The target is an OmpA family protein from Thermodesulfobacterium sp. TA1, and the sequence used here may represent just one of its domains. The binding site combines the face of a helix, an adjacent strand and nearby loops.

Target sequence: MVETRLKSLKEHILIETQEISEKEKIIRIEIVELTNQPLFQSGSAELTTSAKEILKTLAQELKDVPGTISLEGHTDAVPSRRGKVGNWELSTARALSAMLELEKNGVPPEKIKEVVGYADNLPLIKDNPSDPRNRRISLVIHYQPAQQNSQIQPITTTESTP

Starting sequence of the 82-residue minibinder: MLDITATFINGVIKVTYRDPDSGEIKEIEIDYEKNPSVIRYDPKNPGRLLYAYNGKIFAEINFDSAEEALEFLKELVEEAER

Computed backbone of the complex, before any changes:
């Protein structure tokens, strides 16, 4: 039953690698909400149990990865009663909650480069602004290995992710 | 120790805080219709929140810890919901 739980948590995780130069790559880990599987309560920066388990697992993998980690917070485009002003603060608070959870689980504070809130300005699912996957935390890893005269290689995982 | 308040009126957030360098009470206004670009937290100076527009920092709020910065943001979210 533990393996089934881990597979369910992986449905929240999308990983993409982008080469910037021969020496540098960006690894983006998108931690998305799914229908009926929230990572935060509505309008809140409080992490669900599922979100904490995802972040604990990621922290164990990330604390030894060379480079820095930036966290980005994103909301969907569903307006609050007060309009969208709170979405800047909410997206930042959510990313900060995720940062604190990573630190609780062993990621050194000096590895975190920055935490940024984007409100609803950078949707993942552009043709449906209300899609739950737009509510997400992005971990942006700036990987800089000491390599010469070679292309930056993507990080290879042992498990499939969509 | 930090005396920080925020109010929310018609899409404008007015933040009053004590500058840790000078000890003076400072006040900033953020007008989201003029579109501040990001809110950014700098972990190398824990508790430092930055408000930036087009890559230019126009306001800085310092806290004793990341937890205090988080509580400040939660309070602003609650104000926006009222």
């Amino acid at each position: 039953m533990v393996e089934t739980r881990l597979k369910s948590l992986k449905e929240h995780i999308l990983i993409e690698t982008q080469e910037i130069s021969e020496k540098e790559k960006i690894i983006r880990i998108e931690i998305v909400e799914l229908t009926n599987q929230p990572l935060f309560q509505s309008g809140s920066a409080e992490l669900t149990t599922s979100a904490k388990e995802i972040l604990k697992t990621l922290a164990q993998e990330l604390k030894d990865v060379p480079g820095t980690i930036s966290l980005e917070g994103h909301t969907d485009a569903v307006p609050s009663r007060r309009g969208k002003v709170g979405n800047w603060e909410l997206s930042t608070a959510r990313a900060l909650s995720a940062m604190l959870e990573l630190e609780k689980n062993g990621v050194p504070p000096e590895k975190i480069k920055e935490v940024v809130g984007y409100a609803d300005n950078l949707p993942l699912i552009k043709d449906n602004p209300s899609d739950p996957r737009n509510r997400r935390i992005s971990l942006v890893i700036h990987y800089q290995p000491a390599q010469q005269n070679s292309q930056i290689q993507p990080i290879t995982t042992t498990e499939s992710t969509p | 120790m930090l005396d920080i308040t925020a109010t929310f009126i018609n899409g404008v957030i007015k933040v009053t805080y004590r500058d840790p360098d000078s000890g003076e009470i400072k006040e900033i206004e953020i007008d989201y219709e003029k579109n501040p670009s990001v809110i950014r937290y700098d972990p190398k100076n824990p508790g430092r929140l930055l408000y930036a527009y087009n890559g230019k920092i126009f306001a800085e709020i310092n806290f004793d810890s990341a937890e205090e910065a988080l509580e400040f943001l939660k309070e602003l979210v609650e104000e926006a919901e009222r």

The target's helix presented Trp88, Glu89, Leu90, Thr92, Ala93, Leu96, Met99 and Leu100, while its strand ran from Glu114 to Gly117. The binder met these with its own helix and fourth strand. Each step below was compared with the parent sequence, meaning the best design up to that point. All structures and binding effects are computed estimates that only experiments could confirm.

The first step mutated leucine 73 to isoleucine in the binder's helix, where the leucine rested against the target's Glu89, Thr92 and Ala93. Predicted affinity decreased, and no reliable bound arrangement emerged. Isoleucine is the same size as leucine but branches closer to the backbone, so it may have fitted poorly where the helices met.

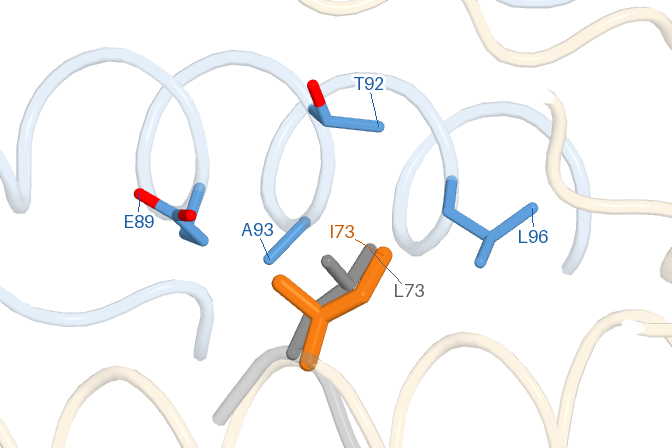
Leucine 73 to isoleucine, overlaid on the parent's pose near target Glu89, Thr92 and Ala93, with the old side chain gray, the new one orange and target residues blue. Throughout, dashed lines are the polar contacts of just the one model drawn; the text counts only contacts that most of the models share.

The next step changed the same leucine 73 to tyrosine, placing an aromatic ring at that contact. This variant scored far below the parent sequence and could not be placed on the target with confidence. The ring was probably too bulky for the space. Leu73 stayed.

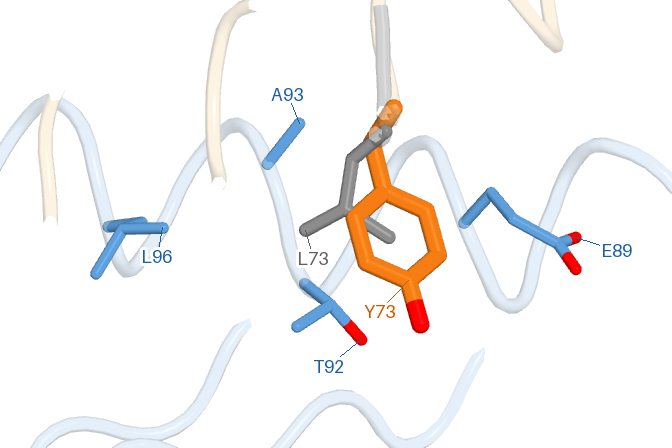
Leucine 73 to tyrosine, overlaid on the parent's pose near target Glu89, Thr92, Ala93 and Leu96.

On the binder's fourth strand, the next mutation was tyrosine 41 to lysine. The tyrosine lay against the target's Leu96, Met99 and Val115 and formed a backbone-to-backbone hydrogen bond with Val115. By the model, the variant was less likely to bind, and its position was uncertain. Lysine can make the same backbone bond, which suggests that the difficulty lay in exchanging a broad ring for a flexible, charged chain on a hydrophobic patch.

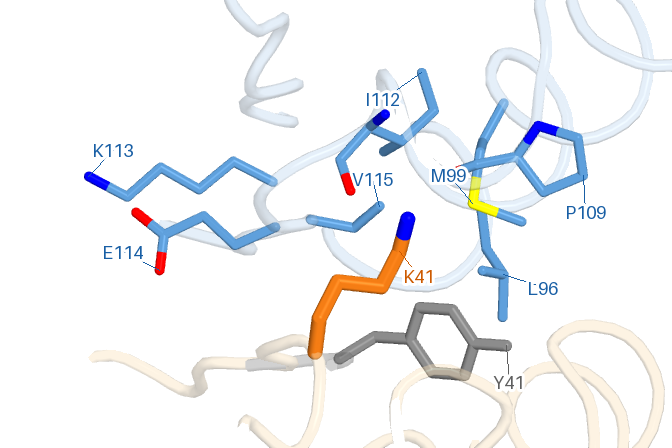
Tyrosine 41 to lysine, overlaid on the parent's pose near target Leu96, Met99 and Val115.

One step then combined serine 37 to arginine with valine 77 to tyrosine. Ser37, on the fourth strand, only grazed the target's Trp88, while Val77, in the helix, touched its Glu89 and Leu90. Predicted affinity increased. Arg37 reached the target's Val116. Tyr77 kept the valine's contacts, added the target's Ser44, Ala45 and Ala93, and hydrogen-bonded to the Ala45 backbone. Both longer side chains plausibly covered previously unused surface, although their contributions could not be separated. Both entered the parent sequence.

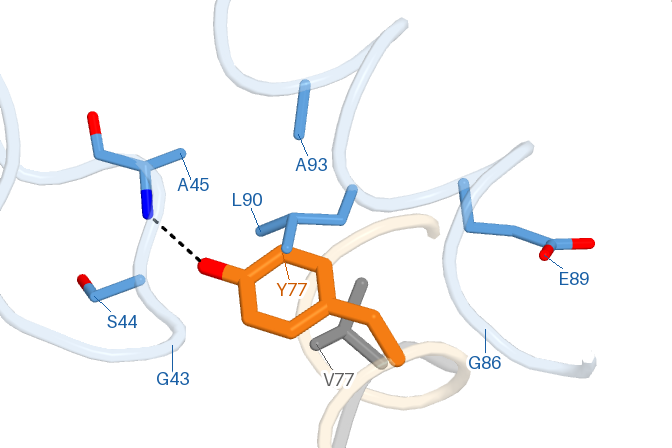
Valine 77 to tyrosine, with target Ser44, Ala45, Glu89, Leu90 and Ala93.

The following step changed tyrosine 77 to tryptophan, enlarging the ring that spanned the target's helix and Ser44–Ala45 loop. The variant scored about level with the parent. Trp77 touched the target's Ser44, Gly86, Glu89, Leu90 and Ala93 and hydrogen-bonded to the backbone of Gly43 instead of Ala45. There appeared to be room for a larger ring but no reward for it.

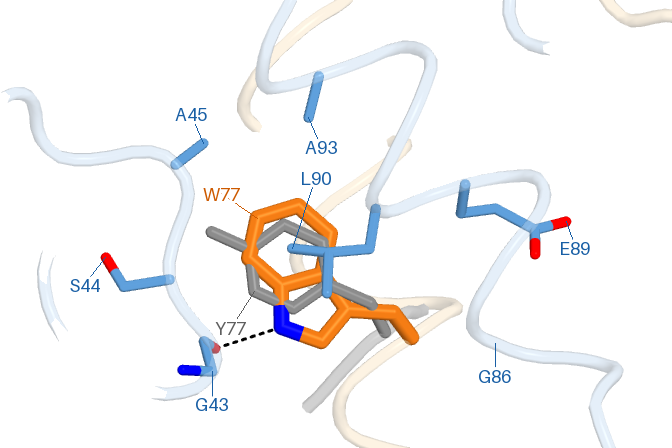
Tyrosine 77 to tryptophan, with target Gly43, Ser44, Gly86, Glu89, Leu90 and Ala93.

Mutating tyrosine 77 to phenylalanine removed the hydroxyl from the residue that bonded to the target's Ala45. Predicted affinity was essentially unchanged. Phe77 sat against the target's Gly86, Glu89, Leu90 and Ala93 without that bond. Since all three aromatic residues performed alike, ring packing probably mattered more than hydrogen bonding here. Tyr77 was retained.

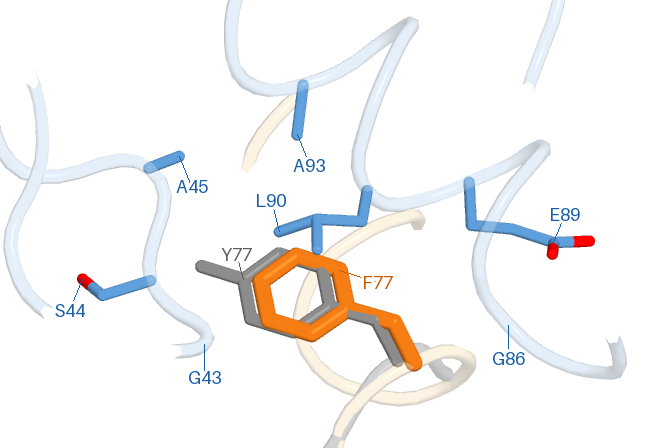
Tyrosine 77 to phenylalanine, with target Ala45, Gly86, Glu89, Leu90 and Ala93.

Next came leucine 70 to proline, at a helical position that contacted the target's Ala93 and Leu96. The result was a much poorer predicted binder with no dependable pose. Proline lacks both leucine's reach and the backbone NH needed for helical hydrogen bonding, so it likely disturbed the contact and the helix supporting it.

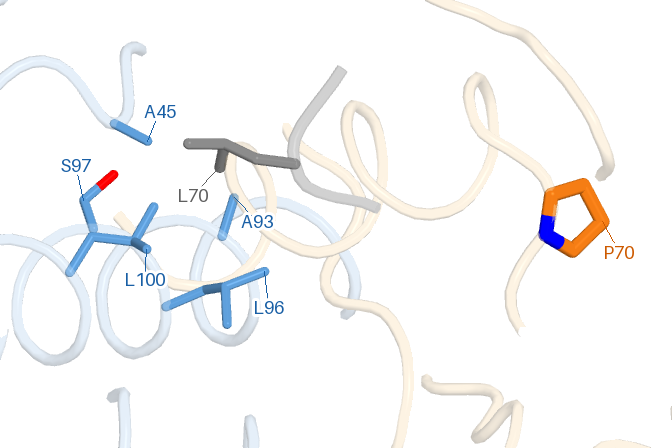
Leucine 70 to proline, overlaid on the parent's pose near target Ala93 and Leu96.

The neighboring position was changed from alanine 69 to arginine. The alanine had only brushed the target's Leu96. Predicted affinity fell sharply, and the model did not settle on a complex. A light contact need not mean spare room: arginine may have crowded the interface or brought charge too close to a nonpolar surface.

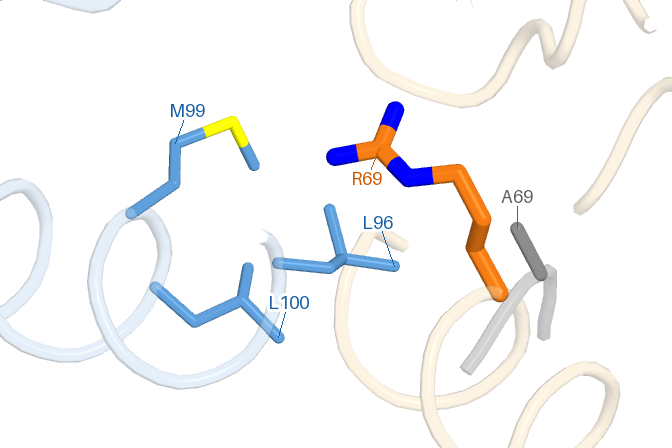
Alanine 69 to arginine, with target Leu96, Met99 and Leu100.

Another step paired glycine 11 to proline with leucine 70 to glutamate. Gly11 sat in a binder loop, scarcely touching the target's Val85, and Leu70 met its Ala93 and Leu96. The pair greatly underperformed in silico, leaving the binding geometry unresolved. Proline could have strained the loop, and glutamate could have put an unpaired charge in a hydrophobic contact. Either or both might have been responsible.

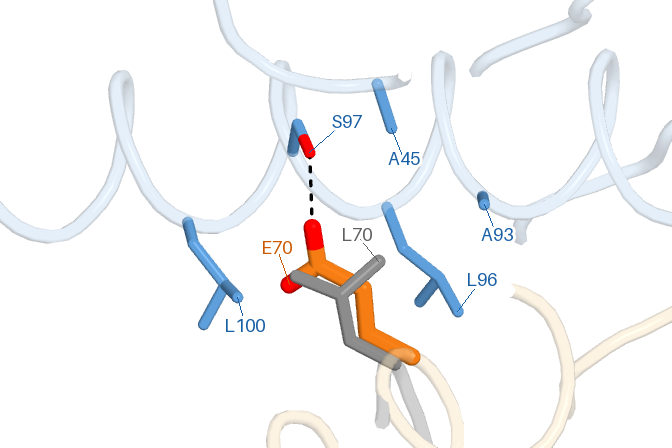
Leucine 70 to glutamate, with target Ala93, Leu96 and Leu100.

Tyrosine 32 to proline was then combined with glutamate 79 to leucine. Tyr32, in a loop, touched the target's Val85, Trp88 and Glu89 and hydrogen-bonded to Glu89, whereas the helical Glu79 barely reached the target's Arg82. This variant scored roughly the same as the parent. Pro32 kept only the Val85 contact, and Leu79 made no consistent contact. The binder's Leu70 also lost touch with the target's Leu96, and its Ala80 lost a backbone hydrogen bond to the target's Arg82. These contacts may have been dispensable, or the mutations may have offset each other. Neither was kept.

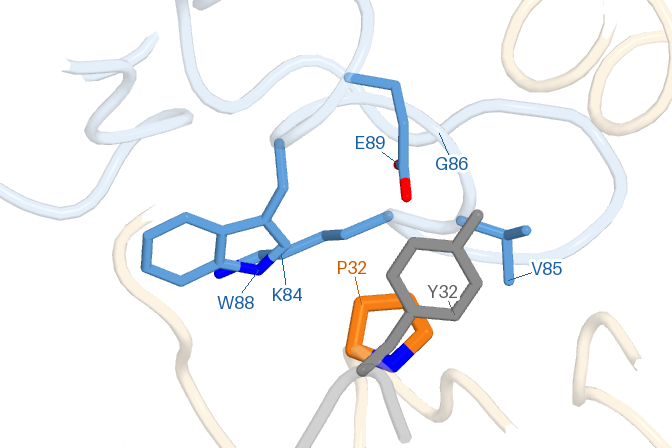
Tyrosine 32 to proline, with target Val85, Trp88 and Glu89.

Leucine 73 to isoleucine was tried again, now in the parent carrying Arg37 and Tyr77, where the leucine still met the target's Glu89, Thr92 and Ala93. The variant was far less likely to bind, by the model, and again had no trustworthy pose. Seeing a loss in both backgrounds strengthened the inference that this position depended on side-chain shape as well as hydrophobicity.

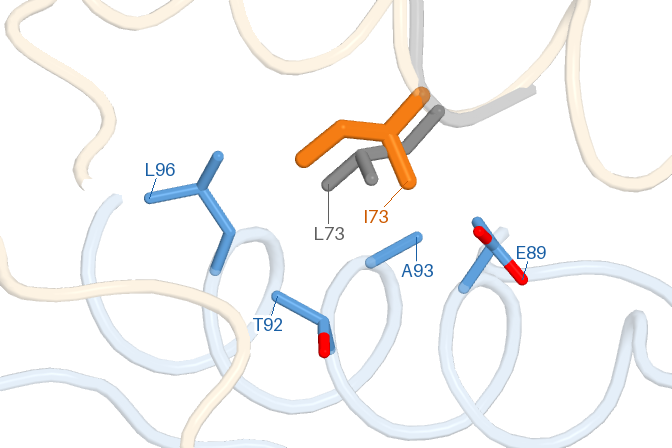
Leucine 73 to isoleucine in the updated parent, with target Glu89, Thr92, Ala93 and Leu96.

On the binder's first strand, phenylalanine 8 to tyrosine altered a ring lying against the target's Arg82 and Val85. Predicted affinity held about steady. Tyr8 had the same partners, and the binder's Pro43 gained contact with the target's Glu114. The added hydroxyl seemed to offer nothing useful, and Phe8 remained.

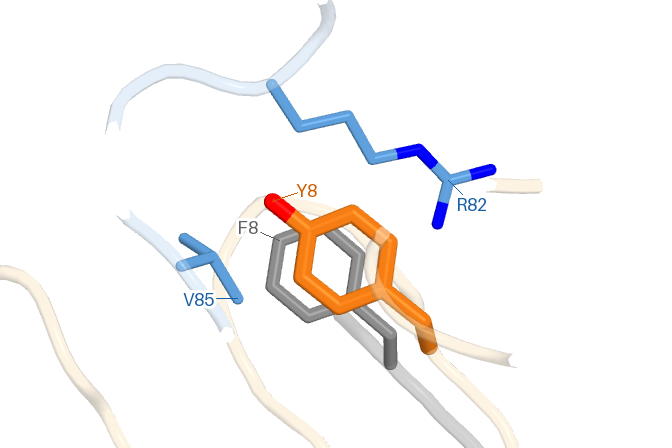
Phenylalanine 8 to tyrosine, with target Arg82 and Val85.

The next step mutated asparagine 45 to proline, in a binder loop position with no persistent target contact. The variant outperformed the parent in silico. Pro45 also stayed clear of the target. Elsewhere, the binder's Tyr51 gained contact with the target's Glu89, while its Pro36 left Trp88 and its Ala80 lost the backbone bond to the target's Arg82. Proline may have stiffened the loop in a suitable shape, though the contacts alone did not explain the gain. Pro45 was carried forward.

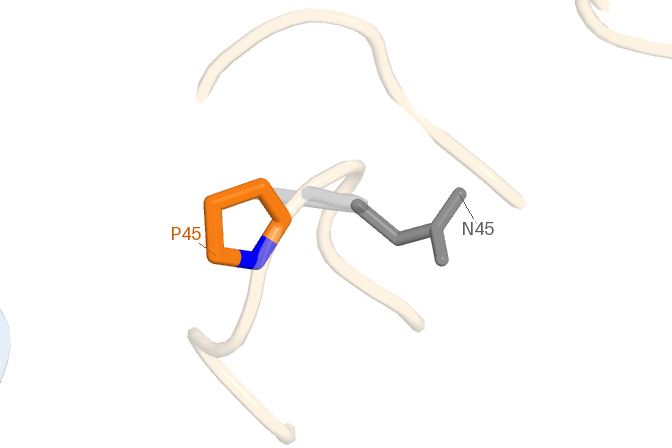
Asparagine 45 to proline, with no target residue near enough to be drawn.

Isoleucine 39 to valine shortened a side chain on the binder's fourth strand. Ile39 had contacted the target's Trp88, Glu89 and Thr92 and paired its backbone with Gly117. The shorter version was a better predicted binder. Val39 itself only skimmed the target's Val116, but the binder's Val38 gained contact with Thr92 and its Pro43 with Met99, while its Tyr32 stopped packing against Glu89. Removing a little bulk perhaps let the strand settle differently, to the benefit of its neighbors. Val39 joined the parent sequence.

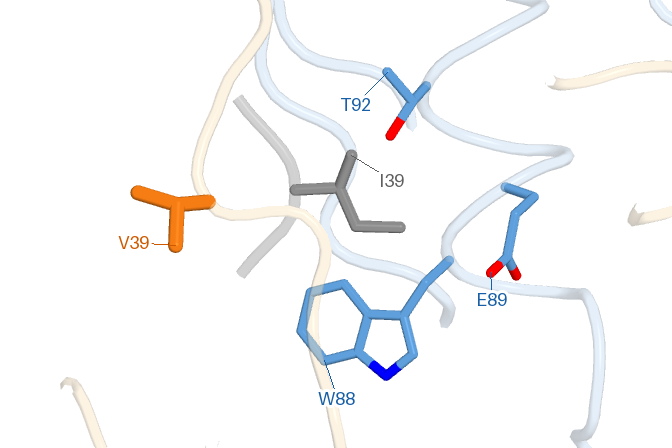
Isoleucine 39 to valine, with target Trp88, Glu89 and Thr92.

In the binder's helix, glutamate 79 to aspartate shortened a residue that had only marginal contact with the target's Arg82. Predicted affinity decreased greatly. Asp79 made a backbone hydrogen bond to that arginine, the binder's Tyr32 touched Trp88, and its Val39 touched Thr92 and paired with Gly117. However, the binder's Val38, Pro43 and Tyr51 lost their respective contacts with the target's Thr92, Met99 and Glu89. Aspartate suits helices less well than glutamate or leucine, which could explain why it was costly when the earlier variant containing Leu79 was not.

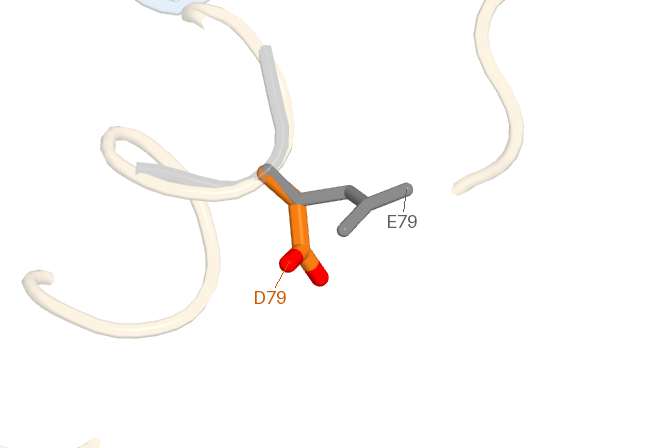
Glutamate 79 to aspartate, with no target residue close enough to appear.

Proline 43 to arginine replaced a binder loop residue nestled against the target's Met99, Ile112 and Lys113. The variant scored below the parent. Arg43 kept Met99, touched the target's Pro109, hydrogen-bonded to its backbone and formed a salt bridge with Glu103. The binder's Tyr32, Pro36 and Val39 also gained contacts, but its Val38 and Tyr41 stopped packing against the target's Thr92 and Val115, respectively. The new polar interactions apparently did not compensate for losing proline's compact fit and rigidity.

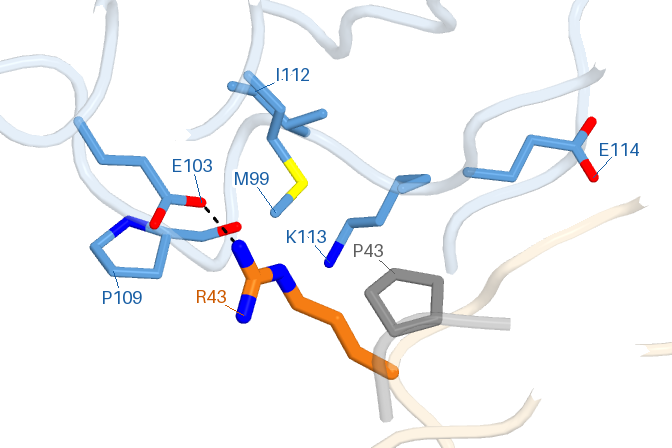
Proline 43 to arginine, with target Met99, Glu103, Pro109, Ile112 and Lys113.

Valine 38 to glutamate introduced a charge where the binder's strand leaned on the target's Trp88 and Thr92. This mutation underperformed in silico. Glu38 only grazed the target's Trp88 and Tyr118, and the binder's Val39 took over contact with Trp88 and Thr92. The binder's Pro43 lost Met99, and its Glu81 and Arg82 lost hydrogen bonds to the target's Ser80 and Arg82. A carboxylate was probably ill suited to this largely nonpolar spot, which also lay near the target's acidic Glu89.

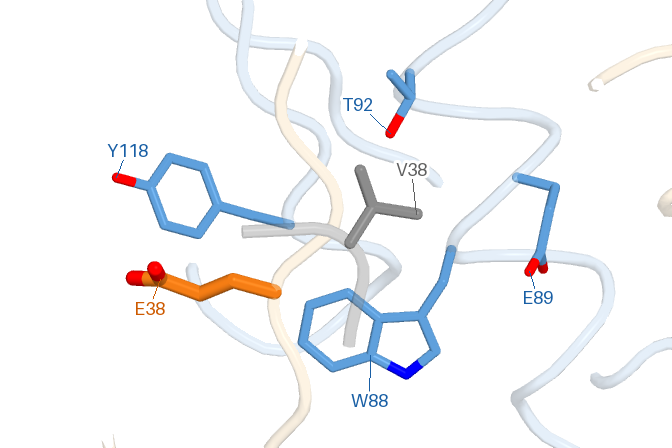
Valine 38 to glutamate, with target Trp88, Glu89, Thr92 and Tyr118.

On the same strand, arginine 40 to lysine exchanged one basic residue for another. In this parent, Arg40 touched the target's Glu114 without forming a salt bridge. Predicted affinity increased. Lys40 kept the contact and formed the bridge, although the binder's Glu81 lost its hydrogen bond to the target's Ser80. The shorter lysine may have positioned its charge better for this glutamate, and it was kept.

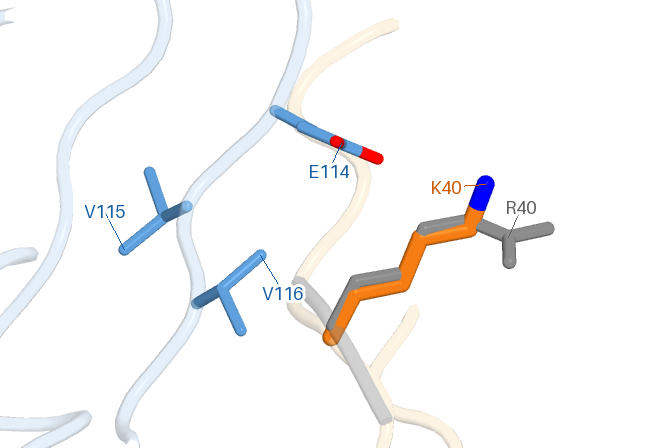
Arginine 40 to lysine, with target Glu114, Val115 and Val116.

The best design overall therefore carried Arg37, Val39, Lys40, Pro45 and Tyr77. It scored far above the starting sequence, and its interface was modelled with confidence.

Final sequence: MLDITATFINGVIKVTYRDPDSGEIKEIEIDYEKNPRVVKYDPKPPGRLLYAYNGKIFAEINFDSAEEALEFLKELYEEAER

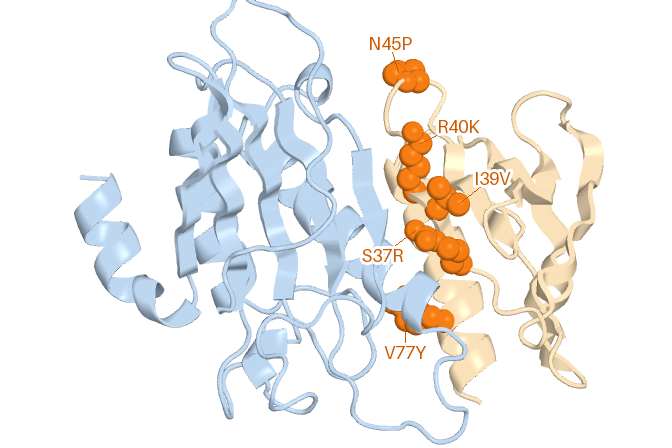
The final complex, with the target pale blue, the binder pale orange and side chains that differ from the start shown as orange spheres.

For this target, the predictions favored a closely fitting, hydrophobic binder helix: Leu70 against the target's Ala93 and Leu96, Leu73 against its Glu89, Thr92 and Ala93, and a small residue at 69. At binder position 77, any of the three aromatic rings tested served about equally well beside the target's Leu90.

Along the binder's strand, the predictions favored nonpolar Val38 against the target's Trp88 and Thr92, a compact valine at 39, Lys40 paired with Glu114, and Tyr41 covering Leu96 while bonding to the Val115 backbone. Arg37 ended up against the target's Trp88, but its individual value remained untested. In the adjoining binder loop, proline was preferred both at 43, against the target's Met99, Ile112 and Lys113, and at 45, away from the surface.

The predictions argued against charged side chains at binder positions 38, 41, 43 and 69, and probably 70. They also disfavored isoleucine or tyrosine at 73 and residues that tend to weaken a helix, such as proline at 70 or aspartate at 79.